Biochemist: The target is a DNA/RNA-binding protein Alba-like domain-containing protein from Acidilobus: MESRSRINVTSSSSAEDYALQAILEFNKGFKQVELYADSDDACKLVDVYLIMKQRMGEALRVVSADVGSSRPRGRNAGYLSIIIERLA

The starting nanobody is: QLQLVESGGGLVQAGGSMRLSCAASRNTYYYIVGWHRQAPGKQRELVAKILETYTDYADSVKGRFTISRDNTKNTVYLQMNSLKVEDTAVYYCAAEDYATMAEYWGQGTQVTVSS

Predicted complex (target, then binder):
Amino acid sequence: MESRSRINVTSSSSAEDYALQAILEFNKGFKQVELYADSDDACKLVDVYLIMKQRMGEALRVVSADVGSSRPRGRNAGYLSIIIERLA
Amino acid sequence: QLQLVESGGGLVQAGGSMRLSCAASRNTYYYIVGWHRQAPGKQRELVAKILETYTDYADSVKGRFTISRDNTKNTVYLQMNSLKVEDTAVYYCAAEDYATMAEYWGQGTQVTVSS
């Protein structure tokens, strides 16, 4: 049975804090973590991923990345989503 | 091989405070270090964990317990305030290498809260 946790990356915490939170979701037993951000926070989401990759190296794999609109008629309502998993 | 030794447990009256220590044989900054507890007849439960500067707590202890670390002493602490009889348990320190999934456990220390 596959399980996935979602972390919404916002201005409320630093990229480092989100990266550590995501690592802890793997520790809790989730097989996958989705990092999600509105376009205003997309750069921070990339930073979160890069911090995680630096710490986990080859133990971290990107399952998918997706970009789109969270509000179909809003031009500034884009999102970025990265689904990652811990190997081994 | 990482070794963990808990200390600081004992008997304390309800409403009191106690600090547990988890001394490690080497630096655990890049490990997920956690305190778990097991009361008689109950399953072991997570109490608190720390990874680098990030901490997380079980709802039952939020606002009463604080996990912290001293990297110069390779030691992680659990400060327990406003203790209740239901906090009585054997407390275990555990460390996980999140890149390899290796787990290391201490032997546990008894905490007994009397009314």

Structural biologist: Every structure and every verdict on binding here comes from prediction rather than measurement.

Biochemist: What does the first round's edit, Y54D in the binder's CDR2, do?

Structural biologist: It is expected to reduce affinity. Neither version is placed reliably on the target, so contacts cannot say why. The starting design remains the template, the best so far, on which each round builds.

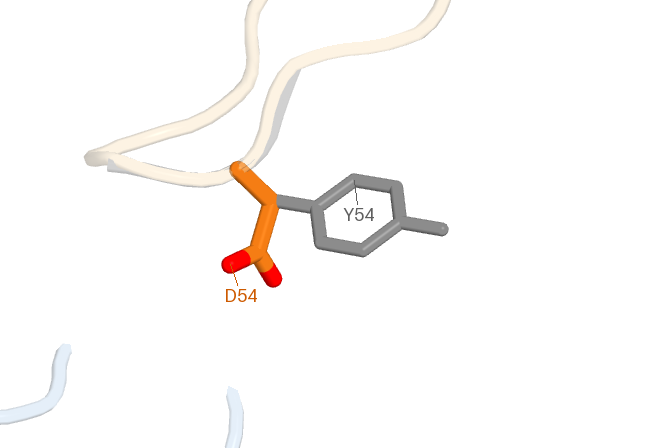
Y54D is shown in overlay, old side chain gray and new orange, with target residues, blue in other close-ups, too distant to draw. Dashes in these pictures mark polar contacts in a single prediction; the text counts only contacts that most of the models share.

Biochemist: What about E96K with Y98E, in CDR3?

Structural biologist: Predicted affinity decreases. One edit reverses a charge and the other replaces an aromatic ring with an acid, but the binding mode is still uncertain and their effects cannot be separated.

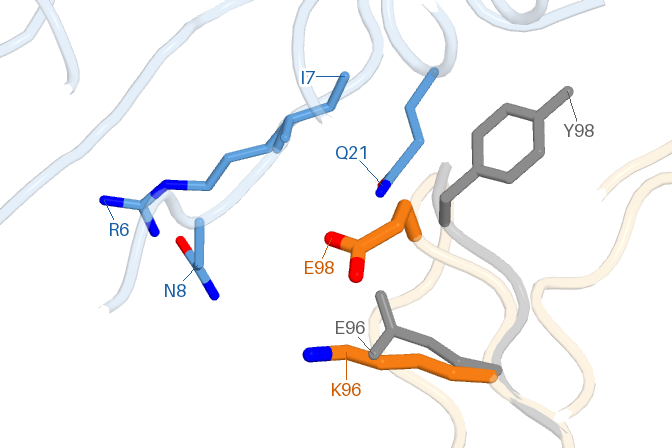
E96K and Y98E are shown in overlay with target R6, I7, N8 and Q21.

Biochemist: And D56S, in CDR2?

Structural biologist: Predicted affinity is about the same, so the template keeps its aspartate. Without a dependable structure, I cannot say what either side chain touches.

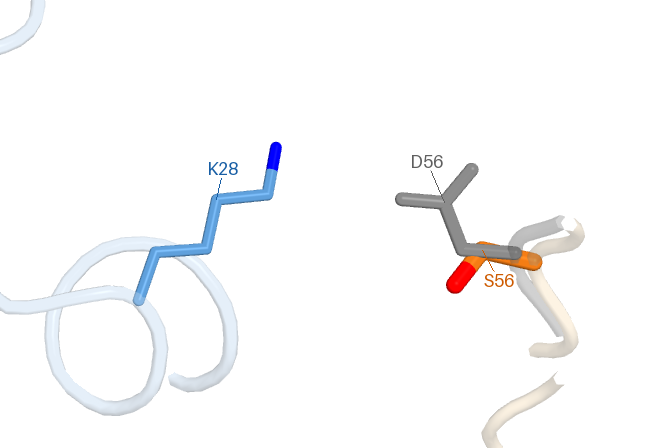
D56S is shown with target K28.

Biochemist: How does I32T, in CDR1, fare?

Structural biologist: That variant is less likely to bind, by the model. Threonine is smaller and more polar than isoleucine, though there are no trustworthy contacts to explain the loss.

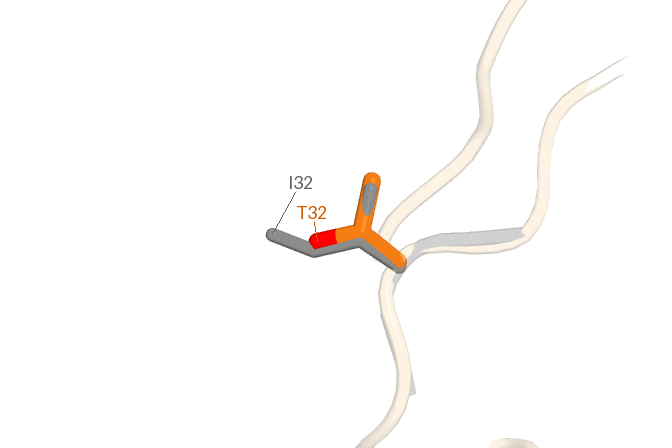
I32T is shown in overlay, with no target residue near enough to draw.

Biochemist: What happens with T53S, in CDR2?

Structural biologist: Expected affinity hardly moves, and the template stays. The edit keeps the hydroxyl and removes a methyl group, and the binder's placement remains unresolved.

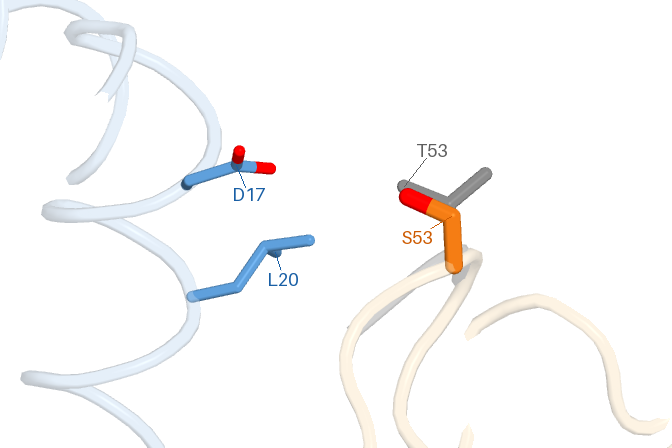
T53S is shown with target D17 and L20.

Biochemist: Back in CDR1, what about I32V?

Structural biologist: It is predicted to stabilize the complex, and this becomes the template. The binder now has a credible placement, with its V32 resting against L24 and N27 on a target helix. Isoleucine is larger, and threonine is similar in size but polar, so I infer that this spot suits a small nonpolar side chain.

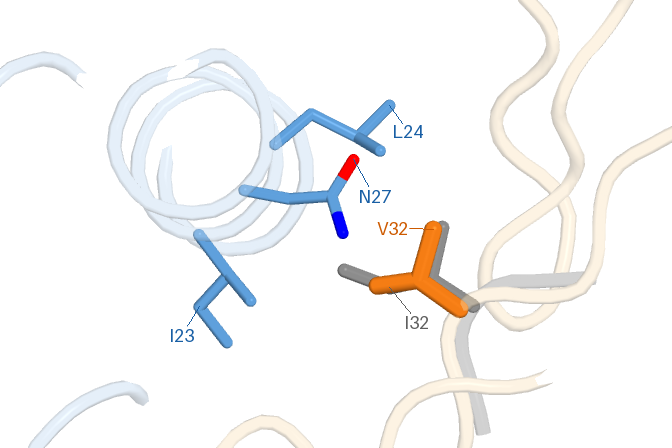
I32V is shown with target I23, L24 and N27.

Biochemist: The next round is M101D, in CDR3.

Structural biologist: Predicted affinity decreases sharply. The binder's M101 lies against target R86 and A88, and with aspartate the complex is no longer modelled with confidence. An acid might seem a natural partner for arginine, but this position probably needs methionine's long, nonpolar reach.

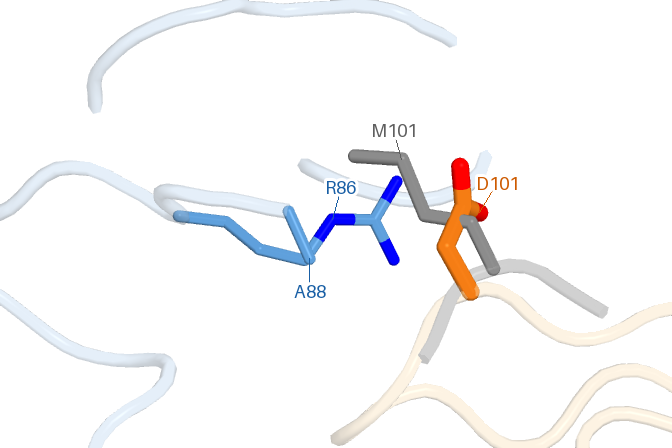
M101D is shown with target R86 and A88.

Biochemist: What does T53R do?

Structural biologist: It leaves predicted affinity essentially unchanged and is not kept. Threonine only grazes target D17 and L20, whereas arginine forms a salt bridge with target E16. The cost of desolvating the charges and ordering a flexible side chain may cancel the attraction.

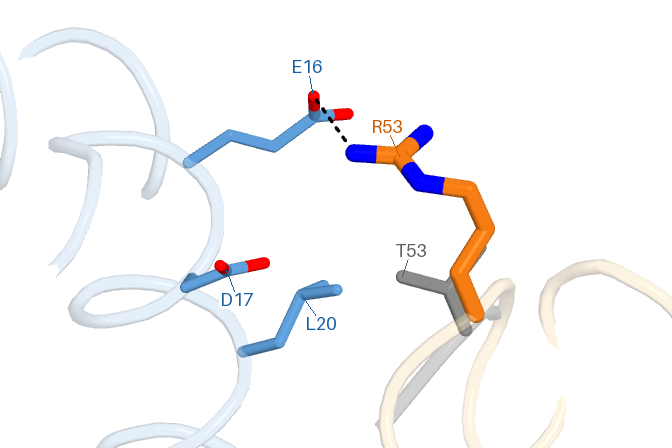
T53R is shown with target E16, D17 and L20.

Biochemist: And Y98P, in CDR3?

Structural biologist: This variant is predicted to bind more tightly and becomes the template. Tyrosine contacts target I23, R55 and M56 and makes a backbone hydrogen bond to R86; proline keeps only I23. However, binder Y30 now meets target R55, and binder A99 meets target M56. Removing the bulky ring may let these residues settle in, and proline may also stiffen the loop.

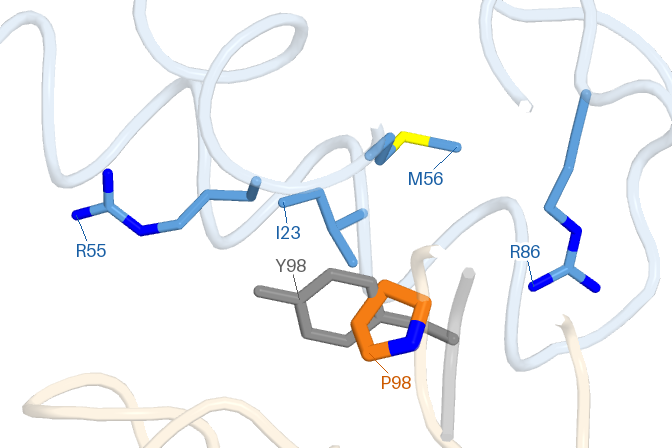
Y98P is shown with target I23, R55, M56 and R86.

Biochemist: How about E52V and Y54L together, in CDR2?

Structural biologist: They are expected to reduce affinity greatly. In the template, binder E52 touches target L20 and forms a salt bridge with R55, despite sitting near the target's like-charged E16. Binder Y54 covers target L20, Q21 and L24. The variant has no reliable placement. Losing the salt bridge is a plausible cause, but neither edit is isolated.

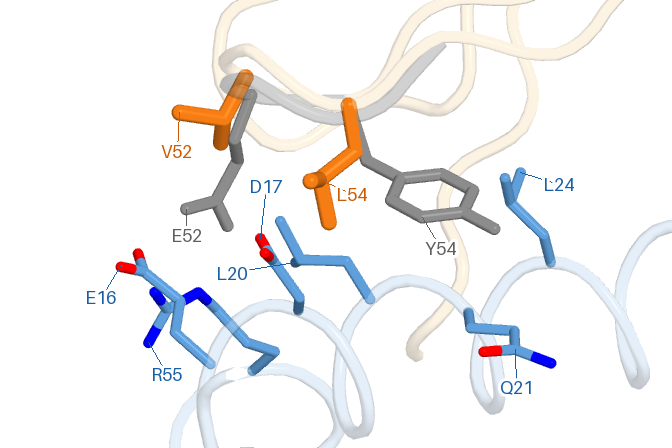
E52V and Y54L are overlaid on the earlier pose beside target E16, D17, L20, Q21, L24 and R55.

Biochemist: What comes of Y30F, in CDR1?

Structural biologist: The nanobody is predicted to bind more weakly. Tyrosine leans on target R55, while phenylalanine scarcely reaches it. Only the hydroxyl differs, so it seems to help maintain that contact.

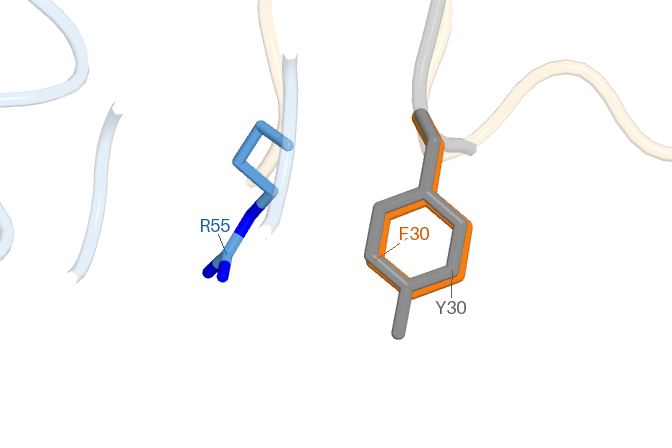
Y30F is shown with target R55.

Biochemist: And A99L, in CDR3?

Structural biologist: It is predicted to destabilize the complex severely. Alanine sits against target M56 at the end of a helix, and with leucine the binding mode becomes uncertain. Both are nonpolar, which suggests there is room for little more than a methyl group.

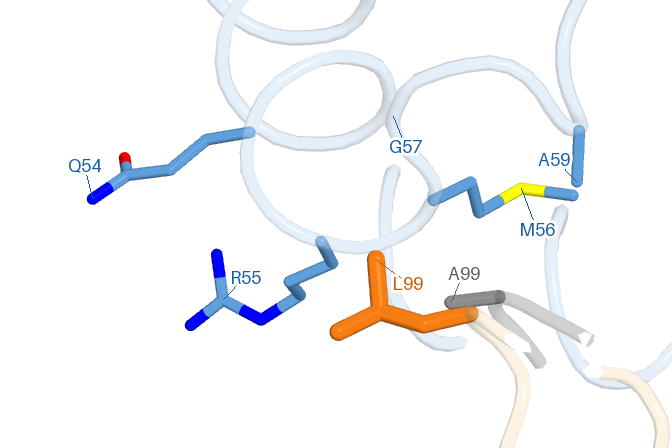
A99L is shown with target Q54, R55, M56, G57 and A59.

Biochemist: What if E52G is combined with M101D?

Structural biologist: Binding is far less likely, by the model. The edits remove the acid that pairs with target R55 and the methionine that meets target R86 and A88, and no convincing complex emerges. M101D causes a large drop alone, so this says little about the glycine.

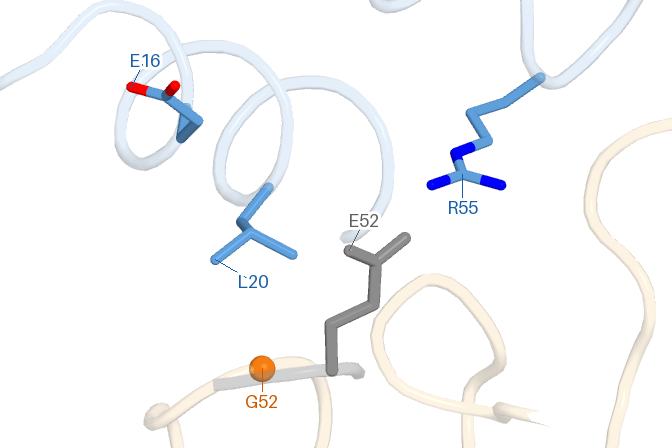
E52G is shown with target E16, L20 and R55.

Biochemist: How do L51I and E52S fare, side by side in CDR2?

Structural biologist: Predicted affinity decreases steeply. Binder L51 nestles among target L20, I23 and L24, a hydrophobic patch on the helix, and the variant cannot be placed with confidence. Isoleucine branches closer to the backbone and may fit poorly, while serine cannot replace the salt bridge to target R55. Either or both could be responsible.

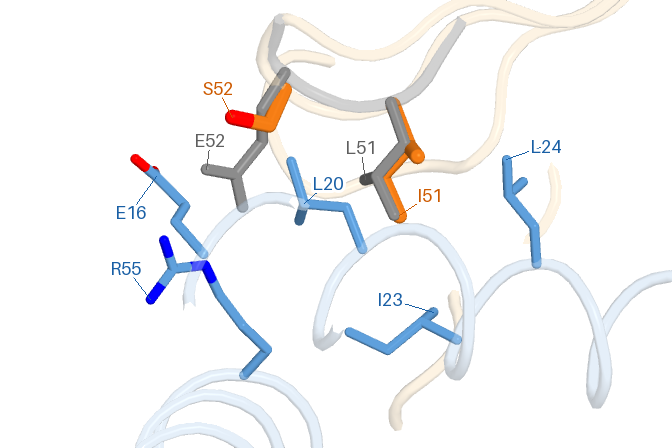
L51I and E52S are overlaid on the earlier pose beside target E16, L20, I23, L24 and R55.

Biochemist: This round pairs Y54H with E96D.

Structural biologist: The pair is expected to reduce affinity. Histidine keeps target L20 and L24 but loses Q21. Aspartate retains glutamate's hydrogen bond to target N27 and salt bridge with R86. Elsewhere, binder K49 loses its packing against target N27, and binder D56 its salt bridge with target K28. The smaller side chains may shift the binder, though I cannot assign that to one edit.

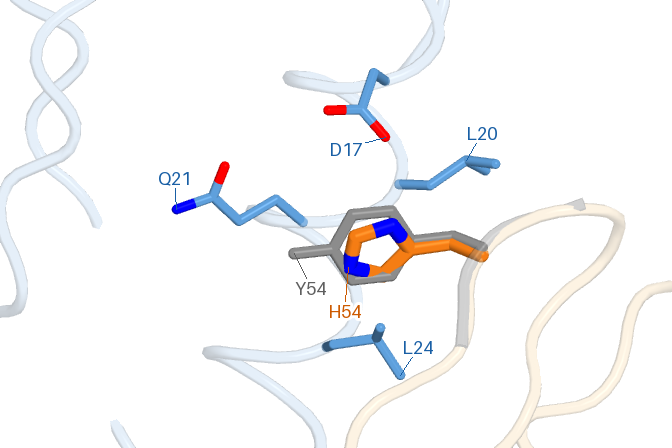
Y54H is shown with target D17, L20, Q21 and L24.

Biochemist: What about T53W with Y54V?

Structural biologist: Together they are expected to enhance affinity, and both enter the template. Where threonine makes only glancing contact, tryptophan lies across target E16 and L20 and hydrogen-bonds to D17. Valine gives up target Q21 but holds L20 and L24. Binder E52 also no longer sits close to target E16. Broader packing and less repulsion could both contribute, but the credit belongs to the pair.

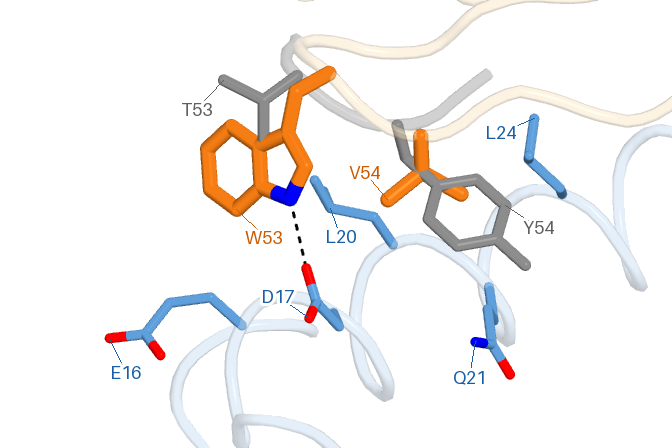
T53W and Y54V are shown with target E16, D17, L20, Q21 and L24.

Biochemist: From there, what do W53M and A99W do?

Structural biologist: The variant is predicted to bind much more weakly, and its placement is unclear. Methionine lacks the ring that spans target E16 and L20, and tryptophan at binder position 99 probably crowds target M56. Crowding would agree with A99L, although both edits may matter.

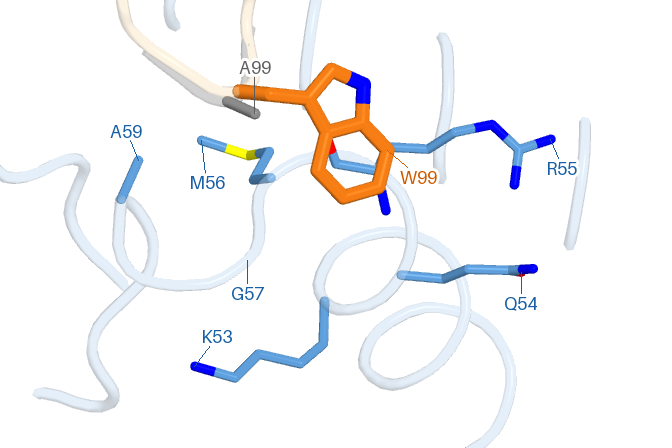
A99W is overlaid on the earlier pose beside target K53, Q54, R55, M56, G57 and A59.

Biochemist: And E52W with A99V?

Structural biologist: They are predicted to destabilize the complex greatly, leaving no dependable structure. Tryptophan cannot form the salt bridge to target R55, and valine adds bulk beside target M56. Every replacement of binder E52 accompanies a large loss, but always with a second edit, so its importance remains an inference.

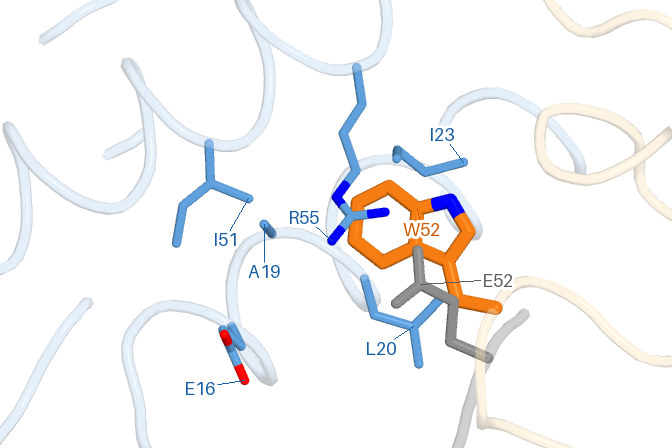
E52W is shown with target E16, A19, L20, I23, I51 and R55.

Biochemist: What happens when Y30F comes with D56L?

Structural biologist: Predicted affinity decreases by a wide margin. Phenylalanine again only brushes target R55, and leucine touches target K28 without aspartate's salt bridge. The drop exceeds that of Y30F alone on an earlier template, suggesting that D56L adds to it. D56S makes little difference in the starting design, so the charge may matter only once the interface is established, or leucine itself may fit badly.

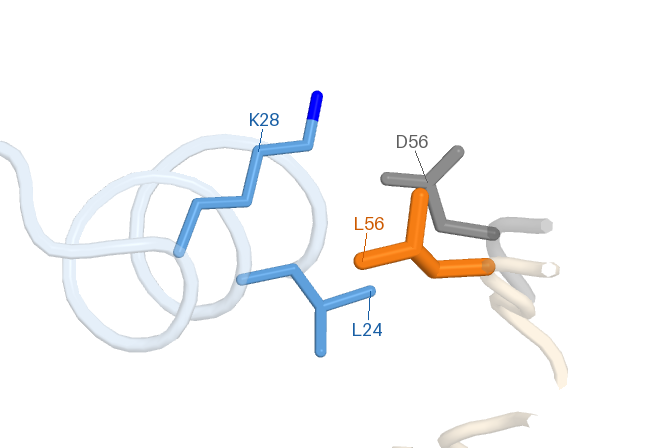
D56L is shown with target L24 and K28.

Biochemist: Which design is best overall?

Structural biologist: The template carrying I32V, T53W, Y54V and Y98P. It is predicted to bind far more tightly than the start, with moderate confidence in its interface. Its sequence is: QLQLVESGGGLVQAGGSMRLSCAASRNTYYYVVGWHRQAPGKQRELVAKILEWVTDYADSVKGRFTISRDNTKNTVYLQMNSLKVEDTAVYYCAAEDPATMAEYWGQGTQVTVSS

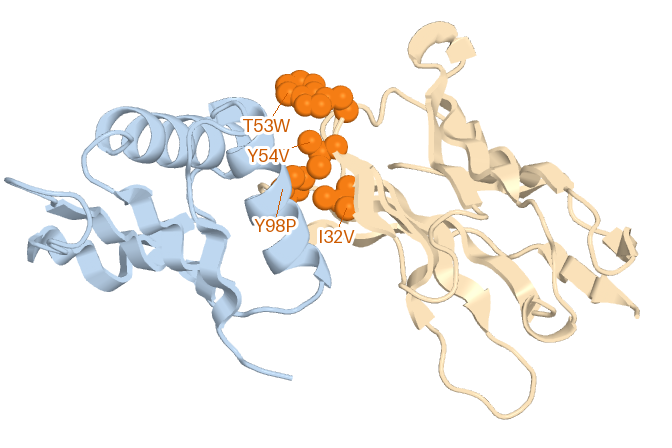
The whole final complex is shown with the target pale blue, the binder pale orange and side chains that differ from the start as orange spheres.

Biochemist: So what does this target want from a binder?

Structural biologist: The predictions favor a nonpolar center over target L20, I23 and L24, supplied by binder V32, L51, V54 and P98. Around it they favor a large aromatic at binder position 53, alongside V54, reaching target E16 and D17; tyrosine at 30 against target R55; a tiny side chain at 99 against target M56; and methionine at 101 against target R86 and A88.

Polar partners complete the modelled interface: binder E52 with target R55, binder D56 with target K28, binder K49 with target N27, and binder E96 with target N27 and R86. Support for these comes from contacts and paired edits, so it is less direct. The predictions argue against bulk at binder position 99, aspartate at 101, threonine at 32, losing the hydroxyl at 30 and, more tentatively, removing the acids at 52 and 56.